# Shaping a nanobody against a LysR-type helix-turn-helix domain

The starting design is a 121-residue nanobody that sits with CDR2 against a helix of its target and CDR3 along a neighbouring strand and loop. That target is an HTH lysR-type domain-containing protein from Nocardia jinanensis.

Target sequence: MRHLAAFVALCEEGTYTRAATRLHLTQPSLSRTVQDLERVLDTELVVRGTRGPELTVDGHEFLARARRILTDLTALRNDLGGRAEVRLGFAWLLPSDWFAGVRA

Starting nanobody: EVQLVESGGGLVQPGGSLRLSCAASGRTDSTKLLGWFRQAPGKGRELVASILSGSDGAYYPDSVEGRFTISRDNAKRMVYLQMNSLRAEDTAVYYCAADVRISLRDNWDYWGQGTQVTVSS

Folding the sequences together gives this model.
């Protein structure tokens, strides 16, 4: 979940600096978090361009699904959050087998 | 090199619908990403939809997810934005844009002149 949120924040903010600020991370920490996601997925999502970060085709397709996953997790948490003791560990929700199903 | 011309903007009541069209001409085979941005008075441009030129991969931010749909017709060189359940906050100038890469910012390569959408009761 943290890795997924980092990628989505990068895409929404458009630069590593703004995404890092939004997530209260340093820029190197955000960059490593996104690189870790790419390693887990065995897929390049983001490349460096002369005008800043750009997506690969896979990155653009993954972004839509990643956004949907985060929205659904937020909705699930809200449905369960009426019981204050129930919490989902969002970082726990990023096992590699989840991403194998996301492309379908 | 690529020219983009929007149409379909106008005045609509809250809850209403509009369909924007974007006609592309020139060297359109070089573009990878097609999309729509909007800019409300006093605000920066924001992406509201993007679609890959070579596949059906489409992306929407939360603010329009479920209400807006981007599509394209490659044979006619058209890009469309169907806007449903319009709200006052959707009032903006809408721009068609195209990029030869998949940029994360609003620095895409080609832009239309914009079409005004006004949602007012």
């Amino acid at each position: 979940m943290r890795h997924l949120a980092a990628f989505v924040a990068l895409c929404e903010e458009g630069t590593y600096t703004r995404a890092a600020t939004r997530l209260h991370l340093t820029q190197p920490s955000l960059s490593r978090t996104v690189q870790d996601l790419e390693r887990v997925l065995d897929t390049e999502l983001v490349v460096r361009g002369t005008r800043g970060p750009e997506l690969t085709v896979d990155g653009h397709e993954f972004l839509a699904r990643a956004r949907r996953i985060l929205t659904d997790l937020t909705a699930l948490r809200n449905d369960l959050g009426g019981r204050a003791e129930v919490r989902l560990g969002f970082a726990w929700l990023l096992p590699s087998d989840w991403f194998a199903g996301v492309r379908a | 090199e690529v020219q983009l011309v929007e149409s379909g903007g106008g005045l609509v009541q809250p809850g209403g619908s509009l369909r924007l069209s974007c006609a592309a001409s020139g060297r359109t085979d070089s573009t990878k990403l097609l999309g729509w941005f909007r800019q409300a008075p006093g605000k920066g441009r924001e992406l509201v939809a993007s679609i890959l030129s070579g596949s059906d991969g489409a992306y929407y931010p939360d603010s329009v997810e479920g209400r807006f749909t981007i599509s394209r017709d490659n044979a006619k060189r058209m890009v469309y934005l169907q806007m449903n359940s319009l709200r006052a906050e959707d009032t903006a100038v809408y721009y068609c844009a195209a990029d030869v890469r998949i940029s994360l910012r609003d620095n895409w390569d080609y832009w239309g002149q914009g079409t005004q959408v006004t949602v007012s009761s």

Residues are numbered sequentially along each chain, without an antibody numbering scheme. All structures are computed, and the effect of each substitution is inferred from prediction rather than measured.

The binder's CDR2 meets the target's H60, E61 and L63, while its framework D62 pairs with the target's R67. CDR3 reaches the target's L10, C11 and P53 to L55, and places acidic side chains beside R51. Each trial modifies the best design so far, called the incumbent, and is compared with it.

## 1. What does L52->D do in CDR2?

The binder's L52 rests against the target's H60 and E61. With aspartate, the design underperforms badly in silico. No reliable pose emerges, plausibly because a nonpolar contact is lost and a negative charge arrives beside E61.

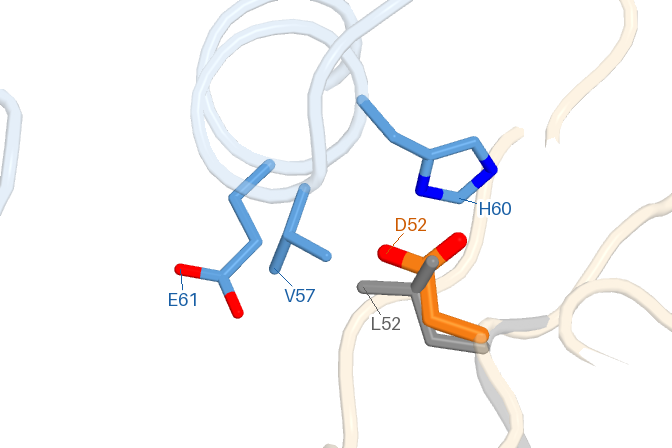
L52->D laid onto the earlier pose by target V57, H60 and E61, with the old side chain gray, the new one orange and target residues blue. Throughout, dashed lines are the polar contacts of just the one model drawn; the text goes by what most predictions agree on, which may be fewer bonds.

## 2. How does CDR3 respond to R105->G?

The binder's R105 touches the target's G14 and lies near its positively charged R18. The variant comes out ahead in the prediction and becomes the incumbent.

Glycine only grazes G14, but the binder's L104 gains a backbone hydrogen bond to target P53. In the framework, D62 now hydrogen-bonds to target T71 and E65 forms a salt bridge with target R68. Removing charge repulsion may let the binder settle closer.

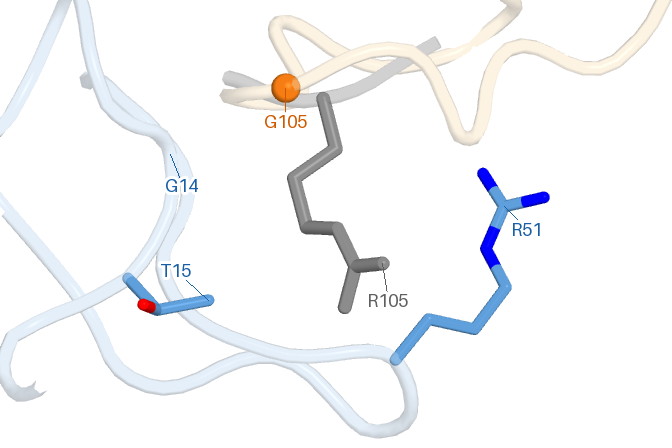
R105->G with target G14, T15 and R51.

## 3. What follows from G105->N and N107->D together?

In CDR3, G105 grazes the target's G14, while N107 lies against its R51 and shares a hydrogen bond with it. The modelled interaction gets weaker.

N105 bonds to R51's backbone and D107 adds a salt bridge to R51, but the binder's Y59 and D62 lose hydrogen bonds to target E12 and T71. Those distant losses may outweigh the local gains.

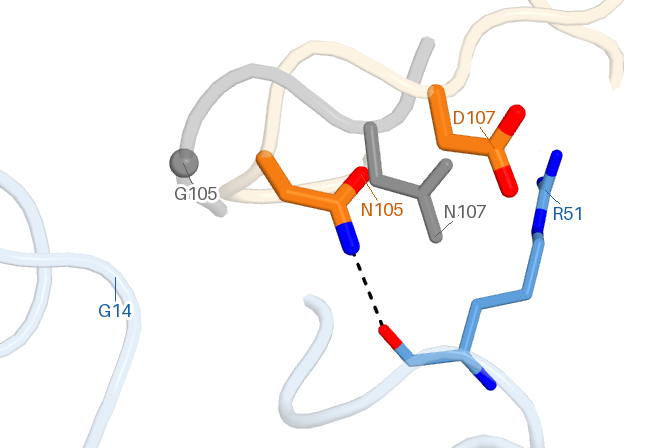
G105->N and N107->D with target G14 and R51.

## 4. How does L52->R fare alongside S103->A?

The binder's L52 contacts the target's H60 and E61, and S103 in CDR3 hydrogen-bonds to the target's R51. The pair brings a large predicted loss.

R52 bonds to H60 and forms a salt bridge with E61, while A103 makes no lasting contact. Either substitution could be responsible, but matching E61's charge is not enough here.

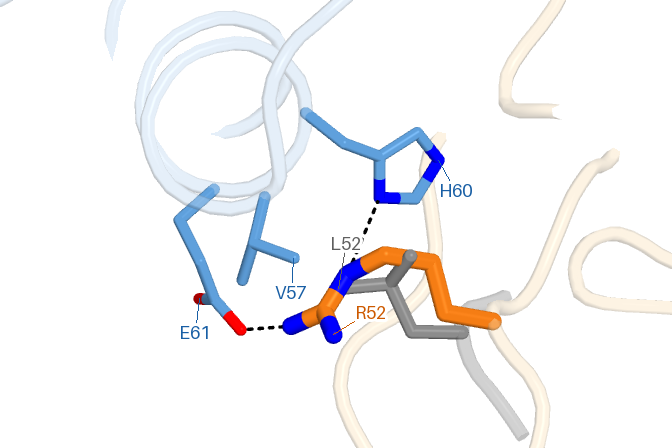
L52->R with target V57, H60 and E61.

## 5. What happens to CDR2 with Y59->M?

The binder's Y59 hydrogen-bonds to the target's E12 and leans on L63 and R67. Methionine comes out behind in the prediction.

It touches L63 and A64 but gives up E12 and R67. The binder's Y60 gains a backbone bond to R67, while the framework's bond to target T71 and salt bridge to R68 disappear. Tyrosine's ring and hydroxyl probably help position this edge of the binder.

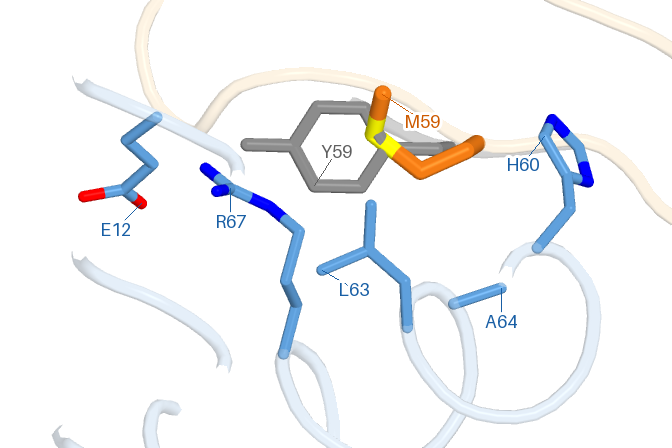
Y59->M with target E12, H60, L63, A64 and R67.

## 6. What does a ring do in L104->F?

L104 in CDR3 nestles among the target's L10, C11, G14, P53 and L55, with a backbone hydrogen bond to P53. The variant underperforms in silico.

Phenylalanine keeps those neighbours and adds V46 and E54, but the backbone bond goes, and the binder's N107 no longer rests on target R51. The larger side chain may push the loop out of place.

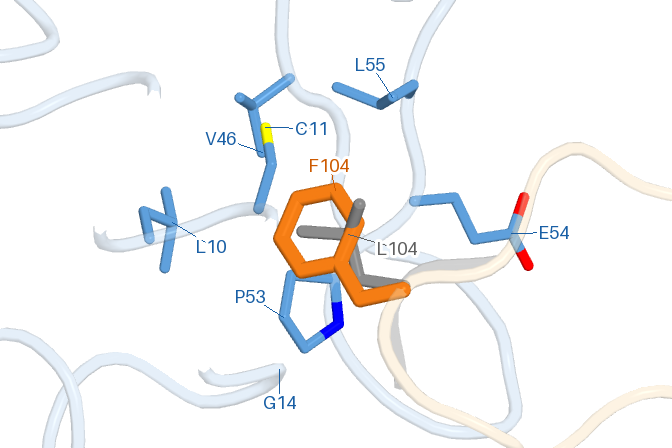
L104->F with target L10, C11, G14, V46, P53, E54 and L55.

## 7. What comes of G57->P with S103->R?

G57 in CDR2 brushes the target's H60 and E61, and the binder's S103 hydrogen-bonds to target R51. The modelled interaction gets stronger, and both substitutions join the incumbent.

P57 sits against E61, and the binder's L52 gains target V57, though its L33 leaves H60. R103 lies near R51, a like charge, while the binder's R101 no longer does. Proline may steady CDR2, but neither substitution can be credited separately.

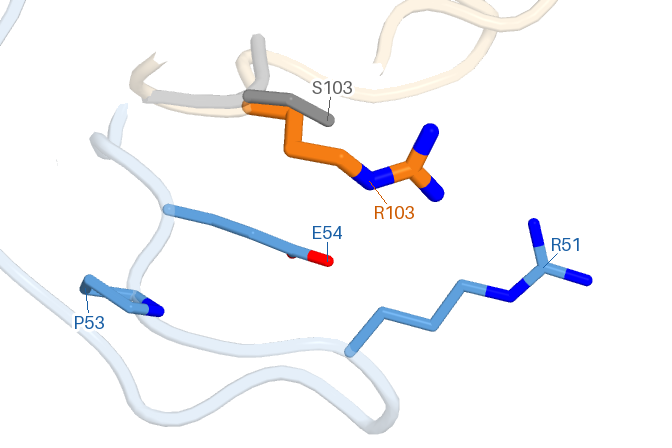
S103->R with target R51, P53 and E54.

## 8. How much does one carbon matter in I102->V?

I102 in CDR3 forms a backbone hydrogen bond with the target's L55 and touches L55, T56, V57 and H60. Valine falls far behind in the prediction.

It keeps the bond and still meets L55 and H60, but loses T56 and V57. The shorter side chain apparently cannot span this surface.

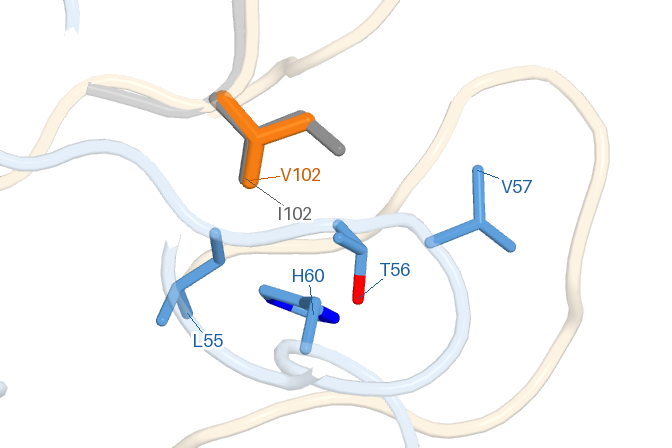
I102->V with target L55, T56, V57 and H60.

## 9. What about a longer chain, I102->M?

The binder's I102 reaches from the target's L55 across T56 and V57 to H60. With methionine, the predicted loss is large.

The backbone bond and contacts with L55 to V57 survive, but H60 is lost, although the binder's L33 returns to it. Isoleucine's branched shape seems to cover V57 and H60 at once.

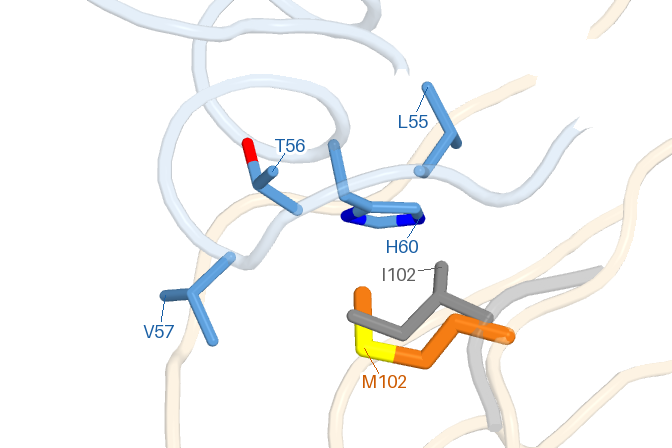
I102->M with target L55, T56, V57 and H60.

## 10. What do G54->S and V100->S change?

Neither G54 in CDR2 nor V100 in CDR3 is in steady contact with the target. The variant outperforms the incumbent in silico and replaces it.

The serines make no lasting contacts either, and the binder's I102 loses target T56. The contacts do not explain this result.

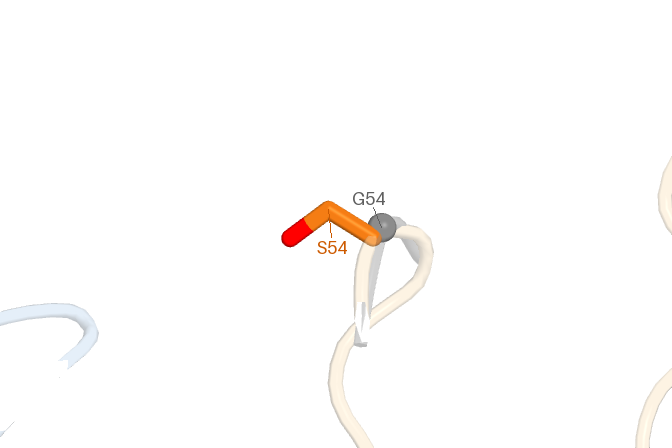
G54->S, with no target residue close enough to be drawn.

## 11. Where does L52->W lead?

The binder's L52 now lies against the target's V57 and H60. Tryptophan makes the modelled interaction much weaker. The prediction finds no dependable pose, suggesting that the double ring is too bulky here.

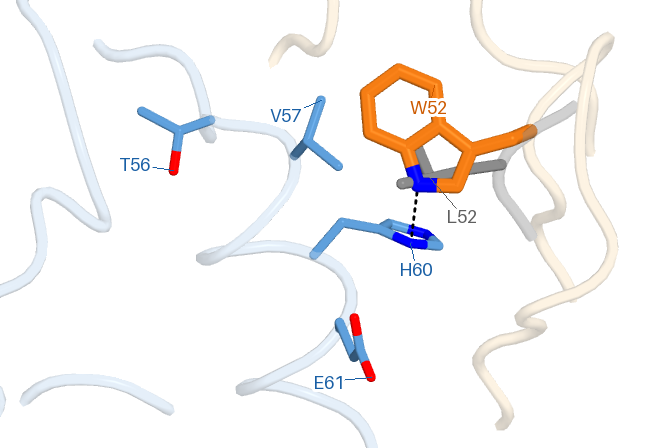
L52->W with target T56, V57, H60 and E61.

## 12. How does Y59->L compare?

The binder's Y59 bonds to the target's E12 and rests on E12, L63 and R67. Leucine underperforms by a wide margin in silico.

It shifts to H60, L63 and A64. As with methionine, the binder's Y60 bonds to target R67 while its D62 loses target T71. Nonpolar contact alone seems a poor replacement for tyrosine's reach to E12.

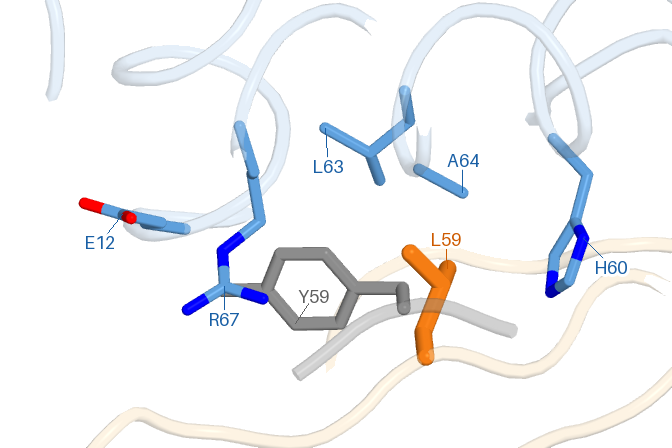
Y59->L with target E12, H60, L63, A64 and R67.

## 13. What results from L52->A with D99->E?

The binder's L52 covers the target's V57 and H60, while D99 in CDR3 only skims target R51. The design comes out far behind in the prediction.

It has no convincing pose. Alanine probably leaves a gap beside V57 and H60, though the longer acid may also contribute.

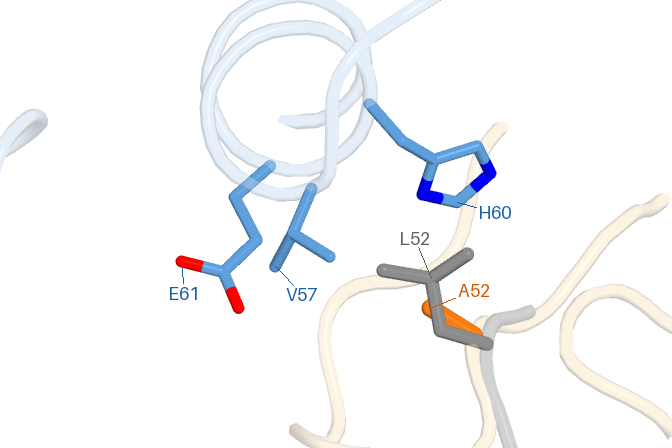
L52->A laid onto the earlier pose by target V57, H60 and E61.

## 14. How does CDR3 take L104->Y and D109->R?

The binder's L104 fills the hollow around the target's L10, C11, G14, P53 and L55, and D109 forms a salt bridge with target R51. A large predicted loss follows.

Y104 keeps only C11 and L55, and R109 scarcely reaches R51. The binder's R103 gains a salt bridge with target E54, but poorer fit and the reversed charge could each outweigh it.

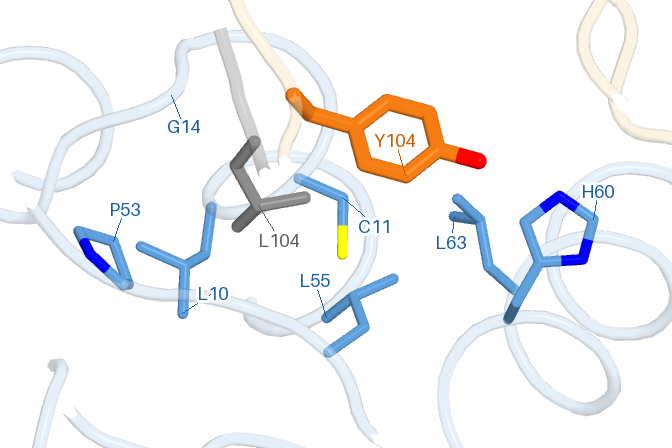
L104->Y with target L10, C11, G14, P53, L55, H60 and L63.

## 15. What is the effect of L52->F?

Phenylalanine preserves the nonpolar character that the binder's L52 presents to target V57 and H60. The modelled interaction weakens sharply. Again no pose is trustworthy, so size and shape appear to matter as well as hydrophobicity.

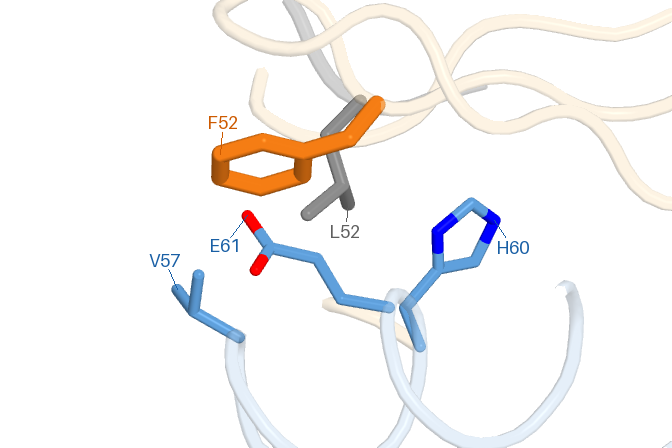
L52->F with target V57, H60 and E61.

## 16. What happens with R101->H and R103->D?

In CDR3, R101 forms a salt bridge with the target's E54, and R103 rests against both R51 and E54. The variant trails far behind in silico.

H101 touches E54 without the bridge. D103 pairs with R51, as does the binder's D99, but it also brings negative charge close to E54. Together the substitutions leave E54 without a positive partner, a likely cost.

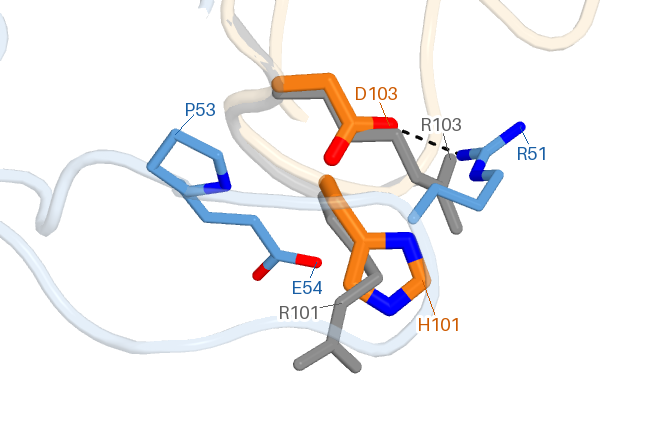
R101->H and R103->D with target R51, P53 and E54.

## 17. How do Y59->K and L104->V combine?

The binder's Y59 spans the target's E12, L63 and R67, while L104 occupies the hollow by target L10, C11 and L55. The predicted loss is severe.

No credible pose remains. Lysine may be repelled by R67 and valine may underfill the hollow, but their effects cannot be separated.

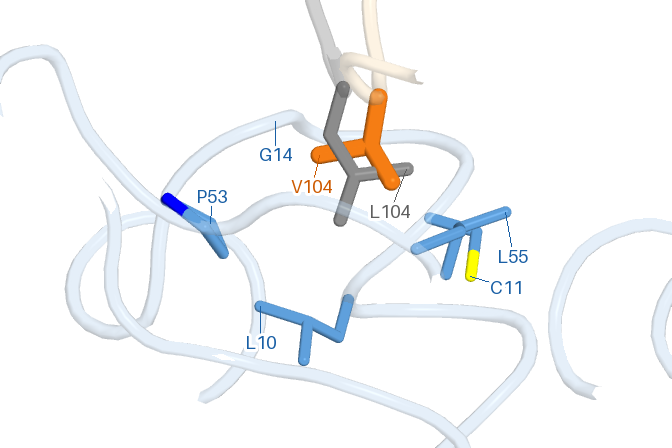
L104->V with target L10, C11, G14, P53 and L55.

## 18. What do A58->V and I102->L bring?

A58 in CDR2 lightly brushes the target's A64 and R68, and the binder's I102 covers target L55, V57 and H60. The modelled interaction gets far weaker.

V58 only skims H60 and A64. L102 retains just L55, backbone bond included, and the binder's S55 loses its bond to target E61. The result fits a preference for isoleucine's shape, though V58 may share the blame.

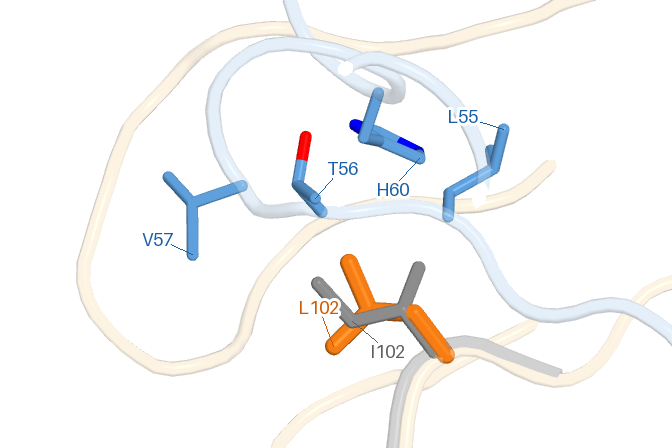
I102->L with target L55, T56, V57 and H60.

## 19. What does removing a charge do in D99->N?

The binder's D99 is only in faint contact with the target's R51. Asparagine underperforms heavily in silico.

It has no steady target contact, and the binder's Y59 no longer rests against target E12, although R103 gains a salt bridge with target E54. These shifts hardly explain so large a loss. The acid may attract R51 from a distance or help organize CDR3.

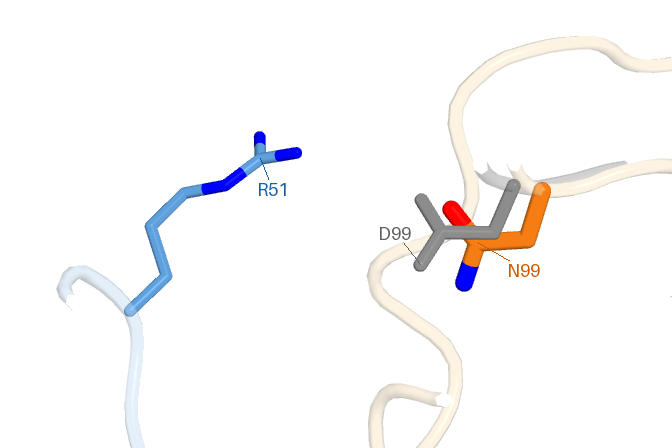
D99->N with target R51.

## What this target wants from a binder

The best design is the incumbent from trial 10, carrying G54->S, G57->P, V100->S, S103->R and R105->G. It far outperforms the starting design in silico, with a confidently predicted interface.

Final nanobody: EVQLVESGGGLVQPGGSLRLSCAASGRTDSTKLLGWFRQAPGKGRELVASILSSSDPAYYPDSVEGRFTISRDNAKRMVYLQMNSLRAEDTAVYYCAADSRIRLGDNWDYWGQGTQVTVSS

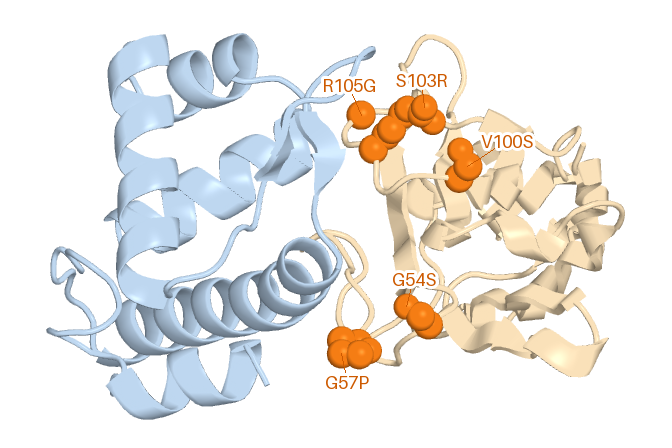
The final complex, with the target pale blue, the binder pale orange and side chains that differ from the start as orange spheres.

The predictions favor closely fitted aliphatic side chains at the centre of the interface. The binder's L52 and I102 share the target's V57 and H60, and its L104 fills the hollow by target L10 and C11. Backbone bonds from I102 and L104 fasten CDR3 to the target's strand at L55 and P53. At binder position 59, tyrosine is favored, offering a hydroxyl to target E12 and a ring to L63 and R67.

Around this core, the favored design keeps R101 opposite target E54, and the acids D99 and D109 near target R51. Glycine is preferred to arginine at binder position 105, near target R18. The substitutions at binder positions 54, 57, 100 and 103 helped in pairs, so their individual value is unknown.

The predictions argue against rings or charges at binder position 52, rings at 104, reshaping I102, and neutralizing D99. They also discourage adding a salt bridge at the expense of existing contacts, since several variants gained one and still came out behind.